Mutating an antibody Fv against a DUF3892 protein

The target is a DUF3892 domain-containing protein from Thermaceae: MFGFFSKRDEHVQSEGDRAFLVRVRTTKSGEVVQLRLTKGGEISSSEEGGYYVRKAIVAPKSLDRAVLEIWFDRGYKPKRKEVEGGELVPIREWE

The starting binder is an antibody Fv: VH: EVQLVQSGAEVKKPGSSVKVSCKASGYTFSDSIISWVRQAPGQGLEWMGEIILYYDAAYYAQKFQGRVTITADESTSTAYMELSSLRSEDTAVYYCARVDENGGFVLAYWGQGTLVTVSS VL: NFMLTQPHSVSESPGKTVTISCTRSSGDISKNFVQWYQQRPGSAPTTVIYRADERASGVPDRFSGSIDSSSNSASLTISGLKTEDEADYYCQSLDLNLNRNVFGGGTKLTVL

Computed backbone of the complex, before any changes:
């Protein structure tokens, strides 16, 4: 039997079959913001055949700013993740 | 279509205040950030501050702290900028702009500008 | 805090290519949002480039943006220059430490 399992992503957690959860820590204050990214809502198709999301963040307490980008393959598996003004929080650190 | 329509030109005396309005249409006003930028005659663009409507929070450049107040009325989809203790160097065109957060907080849509002339 | 420095003016002939620079005085320009605005006389600014290299809707592909980390600068390049490109151009970046917008001084482009 070949291994068909995709490696679980360190930062992007599935929420059912229609959405993903991520957490971003802003650089200036360290405030953590959770985002819900929906397929067909925040996440759109890419000309290259995968999917893409760009999500702006203004942290509610600090008013710090960040911008999250995630590139997905055609199976909605994250290929590349970038944050300007912050960093992604590993799922193992979520409470 | 997103539109920002500003109030008309004003002539003010030194020491007075001005309140410029910015009426928004074509999008959900309460989900936005409205930024204010001015431009003195023959000069560059100068950021004044902004209001984050979904947090009801305003944020000002240090130069204007204490003289500027940025507010909004969600029922009329209108943002306001009030500048007090006017001086001749406050003569400028005042712009409102809607911020596109996913575009890296770019000022994506601009009002037509409001000329405020401060003269004695 | 930092400044963004642009040349005061540039000029070039129709059909040629011009590059307008935007140099950041301190801190890494590549780690911040860089935008470019066009302003014609008597008009409000309009967005040309956002996030360093993405064109705003309706902007011709002869407009392009780039970052050069070695010189700590952003550039706006206009190829196939047309007389309608004659305008003032402003770069802008977000100061993430102070949560404020910083504008360059502006560059007047003349098309001869």
């Amino acid at each position: 039997m070949f291994g068909f399992f995709s490696k679980r992503d360190e930062h992007v957690q599935s929420e059912g079959d229609r959405a993903f959860l991520v957490r971003v820590r802003t650089t200036k204050s360290g405030e953590v913001v959770q985002l819900r990214l929906t397929k067909g809502g925040e996440i759109s198709s890419s000309e290259e055949g995968g999917y893409y999301v760009r999500k702006a963040i203004v942290a509610p307490k600090s008013l710090d700013r960040a911008v999250l980008e995630i590139w997905f393959d055609r199976g909605y598996k994250p290929k590349r993740k970038e944050v300007e003004g912050g960093e992604l929080v590993p799922i193992r650190e979520w409470e | 279509e997103v539109q920002l329509v500003q109030s008309g030109a004003e002539v003010k005396k030194p020491g007075s205040s001005v309140k410029v309005s910015c009426k928004a249409s074509g999008y959900t006003f309460s989900d936005s950030i409205i930024s204010w930028v001015r431009q003195a005659p023959g000069q560059g663009l100068e950021w004044m501050g902004e209001i984050i409507l979904y947090y009801d929070a305003a944020y000002y450049a240090q130069k204007f702290q204490g003289r500027v107040t940025i507010t909004a009325d969600e029922s009329t989809s209108t943002a306001y900028m009030e500048l007090s203790s006017l001086r001749s160097e406050d003569t400028a065109v005042y712009y409102c702009a809607r911020v596109d957060e996913n575009g890296g907080f770019v000022l994506a849509y601009w009002g037509q500008g409001t000329l405020v002339t401060v003269s004695s | 805090n930092f400044m963004l420095t642009q040349p005061h003016s540039v000029s070039e002939s129709p059909g040629k290519t011009v590059t307008i620079s935007c140099t950041r005085s301190s801190g890494d320009i590549s780690k911040n949002f860089v935008q470019w605005y066009q302003q014609r006389p008597g008009s409000a600014p309009t967005t040309v480039i956002y996030r360093a290299d993405e064109r705003a809707s309706g902007v011709p592909d002869r407009f392009s943006g780039s970052i050069d980390s070695s010189s700590n600068s952003a550039s706006l390049t206009i190829s196939g220059l047309k007389t309608e490109d004659e305008a003032d151009y402003y770069c802008q970046s977000l100061d993430l430490n102070l949560n404020r917008n910083v504008f360059g001084g502006g560059t007047k482009l003349t098309v001869l």

The site is a patch of strands and loops where nonpolar Ala56, Val58, Leu63 and Val67 lie among charged Lys28, Arg54, Arg65, Glu69 and Glu84. Target residues carry no prefix, binder residues take H: (heavy) or L: (light), and numbering is sequential along each chain. Every structure and effect reported here is computed, not measured. Each mutant is made from the running best, initially the starting binder, and its mutations are kept only if it does better.

H:p.Tyr55Phe + H:p.Glu101Asp alters two loops. In CDR-H2, H:Tyr55 hydrogen-bonds to the Val58 backbone and lies against Val58, Ala59 and Pro60; in CDR-H3, H:Glu101 rests on Ala56. This mutant is predicted to bind far worse. No reliable complex emerges, and the missing hydroxyl, the shorter acid or both could be responsible.

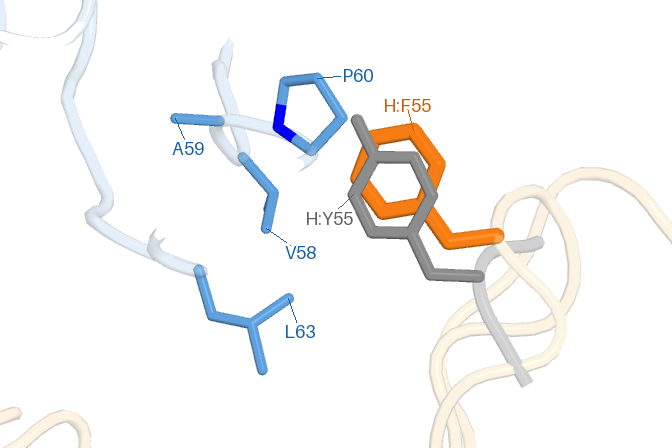
H:p.Tyr55Phe beside Val58, Ala59 and Pro60, with the old side chain gray, the new one orange and target residues blue. Dashes in these pictures mark polar contacts in a single prediction; a bond that most other predictions lack is treated as absent in the text.

H:p.Gly103Asn adds a side chain at a CDR-H3 position with no consistent target contact. On its own, it appears neutral for predicted binding. The asparagine hydrogen-bonds to Arg54, but L:Leu94 loses contact with Arg65, perhaps cancelling the gain.

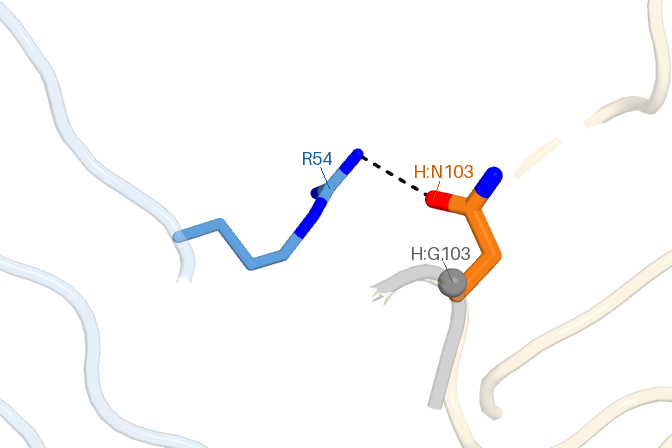
H:p.Gly103Asn beside Arg54.

H:p.Phe105Leu + L:p.Leu96Phe replaces a CDR-H3 ring seated on Ala56, Val58 and Arg65, and a CDR-L3 leucine that grazes Lys28, Arg65 and Gly85. The computed call: far worse. The binder cannot be placed with confidence. Leucine may underfill the ring's space, though neither mutation is tested alone.

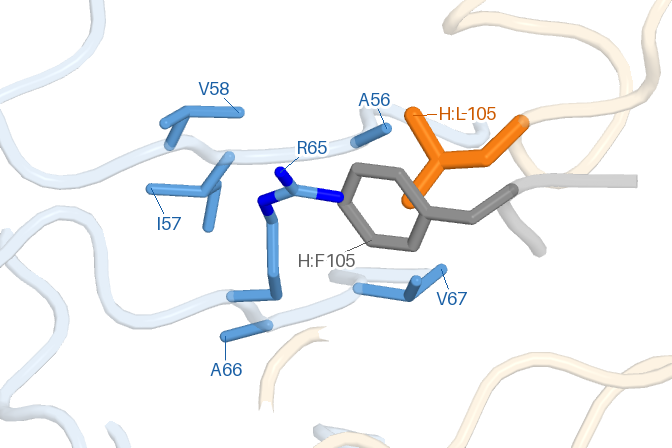
H:p.Phe105Leu among Ala56, Val58 and Arg65.

H:p.Phe105Asp swaps that same ring for a small acid. Predicted affinity falls sharply relative to the running best. No dependable binding mode remains, probably because aspartate gives up packing and puts a charge against nonpolar Ala56 and Val58.

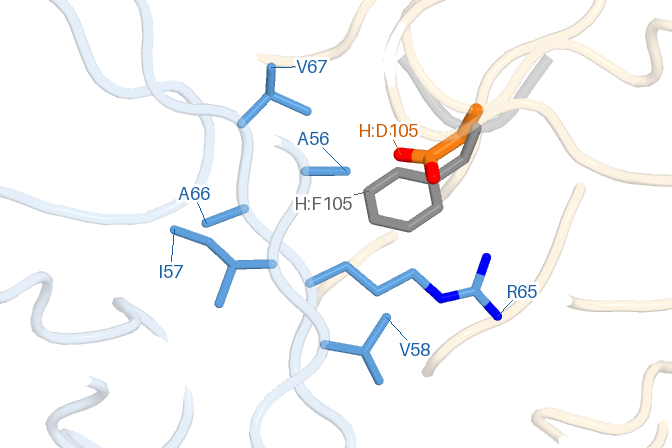
H:p.Phe105Asp, overlaid on the earlier pose, among Ala56, Val58 and Arg65.

H:p.Tyr54Ala + H:p.Phe105Arg trims a CDR-H2 tyrosine that brushes Val58 and makes the H:Phe105 position positive. The pair seems to diminish modelled affinity greatly. The complex is again uncertain. Arginine plausibly suits neither the nonpolar patch nor Arg65, but the lost tyrosine may also matter.

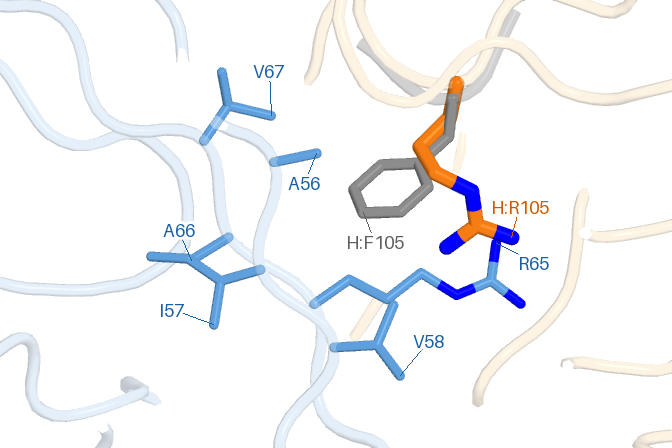
H:p.Phe105Arg, overlaid on the earlier pose, among Ala56, Val58 and Arg65.

L:p.Leu94Tyr enlarges a CDR-L3 residue that leans on Arg65. The binder's predicted hold is essentially unchanged. Tyrosine leans on Arg65 too, so either side chain apparently does the job.

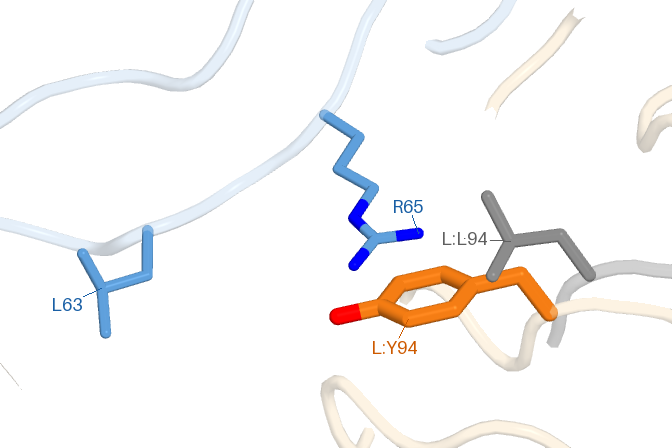
L:p.Leu94Tyr beside Leu63 and Arg65.

H:p.Asn102Lys replaces a CDR-H3 residue that touches Arg54 and Lys55, hydrogen-bonds to the backbones of Arg54 and Ala56, and bonds to Arg54 through its own backbone. The mutant is predicted to bind about as well. Lysine keeps no consistent contact, suggesting that the asparagine's bonds bring little net benefit.

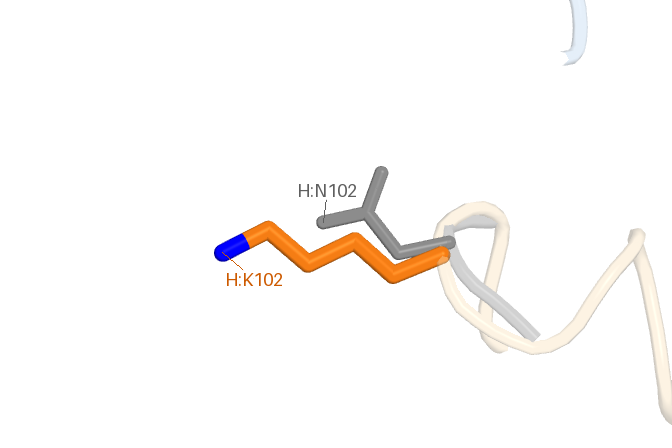
H:p.Asn102Lys, with the old binder overlaid on the new pose and no target residue near enough to draw.

L:p.Glu54Gln neutralizes a CDR-L2 acid that forms a salt bridge with Arg54. Taken alone, it appears binding-neutral in the prediction. Glutamine makes no lasting contact, so the bridge seems dispensable, as ion pairs competing with water often are.

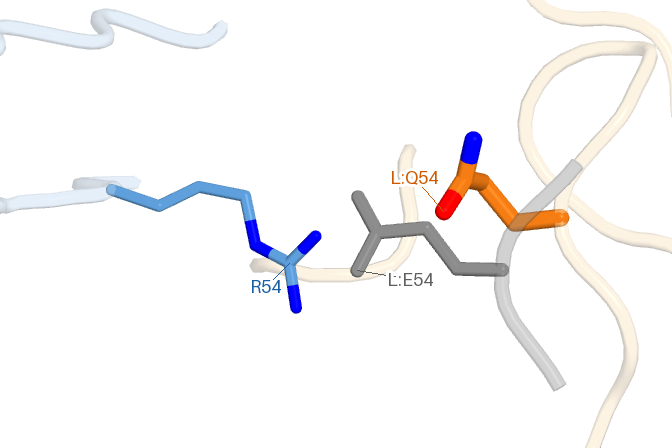
L:p.Glu54Gln beside Arg54.

H:p.Tyr55Trp enlarges the ring lying on Val58, Ala59 and Pro60. The computed call: no real difference. Tryptophan retains the hydrogen bond to the Val58 backbone and touches Val58, Pro60 and Leu63. Like tyrosine, it combines an aromatic face with a hydrogen-bond donor, which likely explains the tolerance.

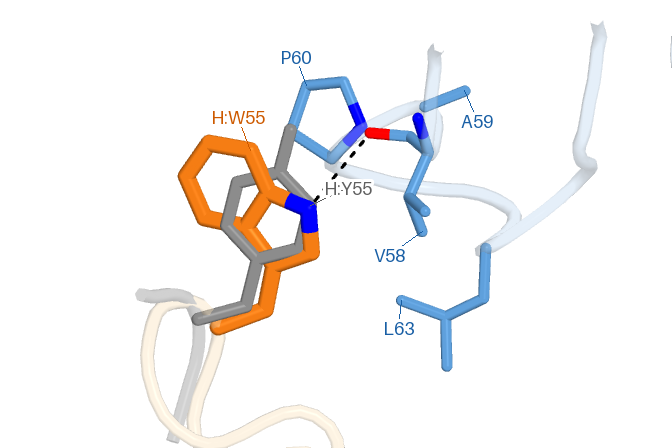
H:p.Tyr55Trp beside Val58, Ala59, Pro60 and Leu63.

H:p.Tyr55Lys exchanges the same ring for a flexible, charged chain. Against the running best, expected affinity decreases steeply. There is no trustworthy complex to inspect, but lysine, although a donor, presumably cannot replace the ring's flat packing surface.

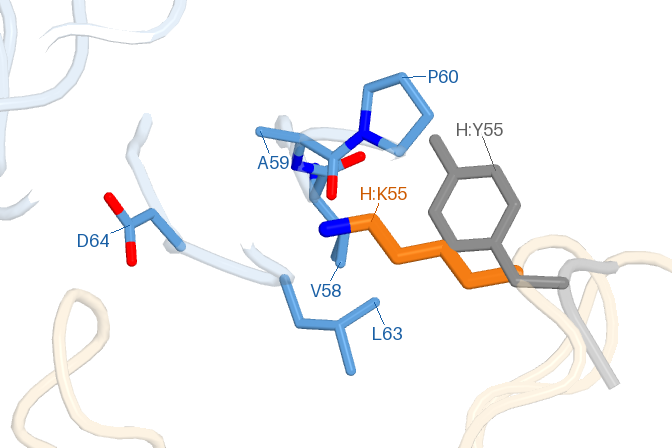
H:p.Tyr55Lys, overlaid on the earlier pose, beside Val58, Ala59 and Pro60.

H:p.Glu101Leu makes the residue resting on Ala56 nonpolar. It seems to diminish predicted affinity. The binder's placement becomes uncertain, and the old contact does not explain why. Glutamate may help shape the loop or complement the site's positive charges.

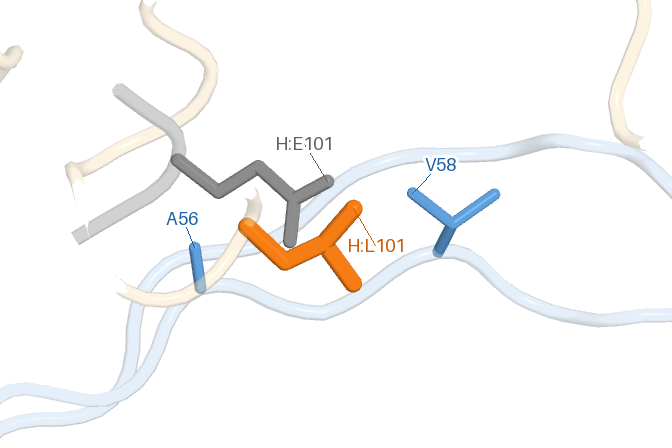
H:p.Glu101Leu beside Ala56 and Val58.

L:p.Lys31Gly + L:p.Arg100Glu replaces basic residues in CDR-L1 and CDR-L3, neither in regular contact with the target. The modelled hold tightens, and this mutant becomes the running best. L:Gly31 only skims Glu84 and L:Glu100 has no stable partner, so their contacts explain little. A less positive binder may better suit a site bearing Lys28, Arg54 and Arg65, or glycine may let its loop settle differently.

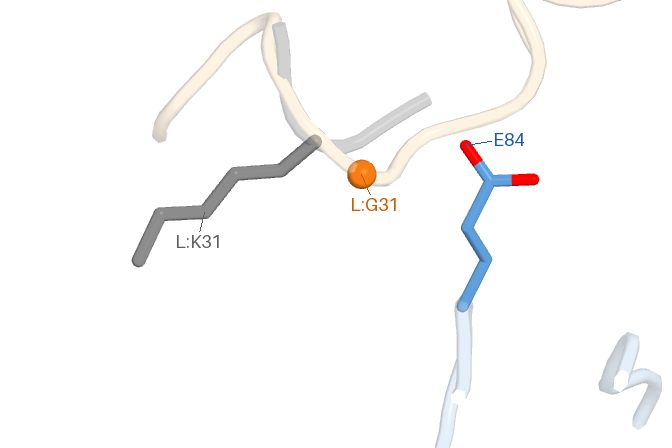
L:p.Lys31Gly beside Glu84.

H:p.Glu101Tyr + H:p.Phe105Tyr replaces the glutamate, now just brushing Ala56 and Val58, and adds a hydroxyl to the ring on Ala56, Val58 and Arg65. The mutant is predicted to bind far worse. No convincing complex forms. The hydroxyl may fit the nonpolar patch poorly, or the extra ring may crowd CDR-H3.

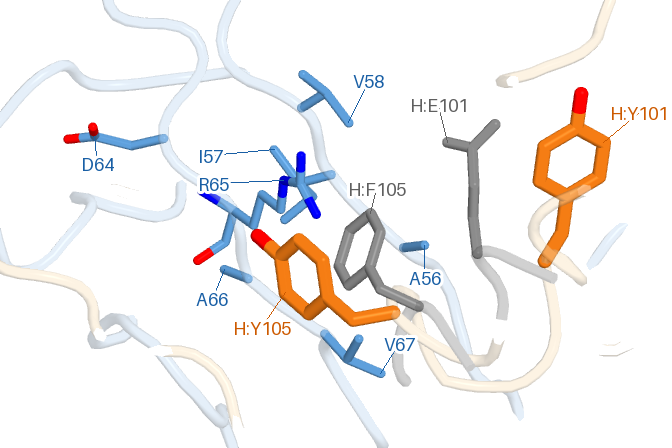
H:p.Glu101Tyr + H:p.Phe105Tyr, overlaid on the earlier pose, among Ala56, Val58 and Arg65.

H:p.Tyr59Gln + H:p.Asn102Gln changes two hydrogen-bonding residues. In the running best, H:Tyr59 of CDR-H2 touches Leu63 and bonds to Arg65, while H:Asn102 bonds to the Ala56 backbone. Together the mutations appear neutral for computed binding. H:Gln59 keeps only the Leu63 contact, and the H:Gln102 backbone bonds to Arg54, so the lost bonds seem minor or offset.

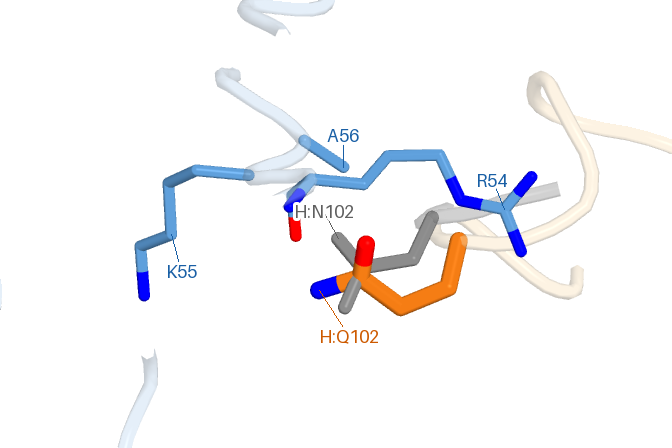
H:p.Asn102Gln beside Arg54, Lys55 and Ala56.

H:p.Asn102Leu removes the amide that bonds to the Ala56 backbone. The predicted call: better, and the mutation joins the running best. The leucine's backbone bonds to Arg54, while the L:Glu54 salt bridge to Arg54 and a backbone bond from L:Asn97 to Lys28 disappear. These contacts do not account for the gain. Leucine may favor a loop arrangement that asparagine, lysine and glutamine do not.

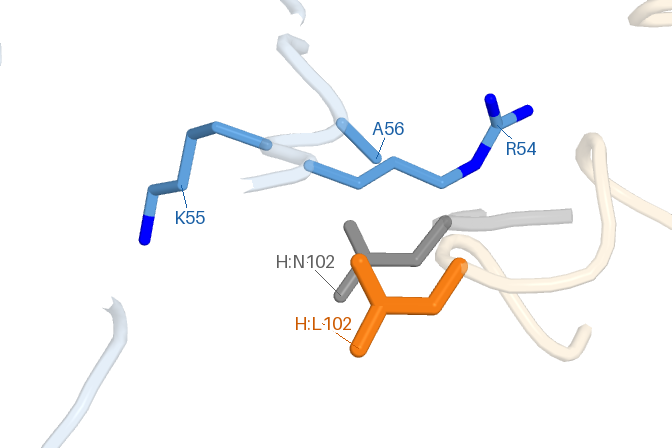
H:p.Asn102Leu beside Arg54, Lys55 and Ala56.

L:p.Asn32Ser + L:p.Leu96Tyr shortens a CDR-L1 residue now hydrogen-bonded to Glu84 and enlarges the CDR-L3 leucine now resting on Arg65. The predicted hold tightens, and both mutations are kept. L:Ser32 scarcely reaches Glu84, but L:Tyr96 spreads over Arg65, Glu84 and Gly85 and hydrogen-bonds to Glu84. Elsewhere, H:Phe105 reaches Val67, the L:Phe33 backbone bonds to Glu84, and L:Asn99 trades a hydrogen bond with Asp64 for packing. L:Ser30 lets go of Glu84, and H:Tyr55 of Ala59. The broader coverage plausibly helps, though the two mutations' shares cannot be separated.

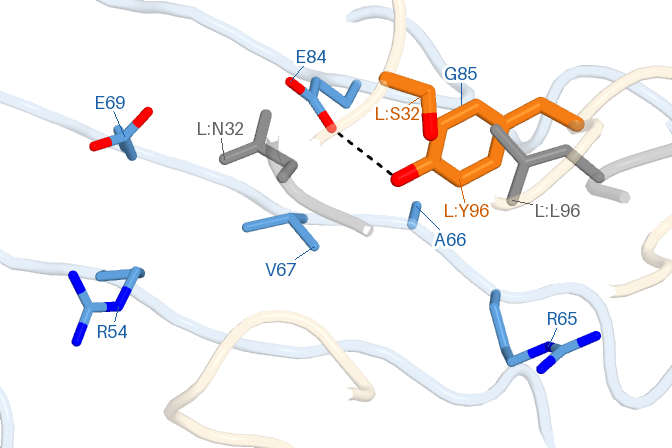
L:p.Asn32Ser + L:p.Leu96Tyr among Arg65, Val67, Glu84 and Gly85.

The overall best carries H:p.Asn102Leu + L:p.Lys31Gly + L:p.Asn32Ser + L:p.Leu96Tyr + L:p.Arg100Glu. It has a confidently modelled interface and is predicted to bind far better than the start.

Its sequence is: VH: EVQLVQSGAEVKKPGSSVKVSCKASGYTFSDSIISWVRQAPGQGLEWMGEIILYYDAAYYAQKFQGRVTITADESTSTAYMELSSLRSEDTAVYYCARVDELGGFVLAYWGQGTLVTVSS VL: NFMLTQPHSVSESPGKTVTISCTRSSGDISGSFVQWYQQRPGSAPTTVIYRADERASGVPDRFSGSIDSSSNSASLTISGLKTEDEADYYCQSLDYNLNENVFGGGTKLTVL

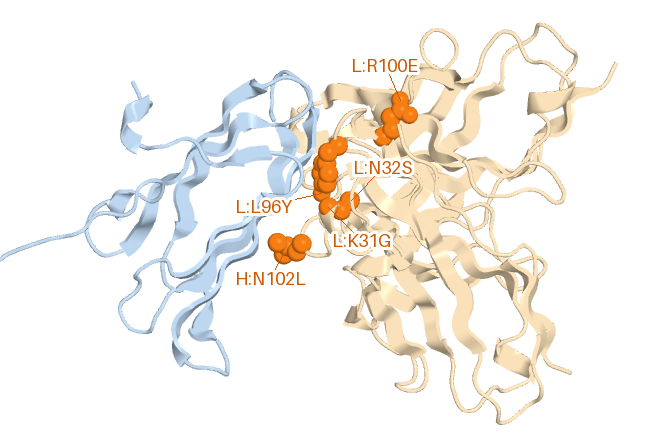
The final complex, with the target pale blue, the binder pale orange and side chains that differ from the start as orange spheres.

Against this target, the predictions favor an aromatic core: phenylalanine at H:105 over Ala56, Val58, Arg65 and Val67, and tyrosine or tryptophan at H:55 to cover Val58 and bond to its backbone. In the best model, Arg65 is also held by a salt bridge from H:Glu50, hydrogen bonds from L:Asn99 and L:Asn101, and packing from L:94, where leucine and tyrosine both serve.

Around that core, they favor leucine at H:102, tyrosine at L:96 paired with serine at L:32 near Glu84, and glycine at L:31 paired with glutamate at L:100. They disfavor charged replacements for either core ring, and every mutant that replaces H:Phe105 or H:Glu101 fares worse. Adding or preserving side-chain bonds to Arg54 brings little predicted benefit.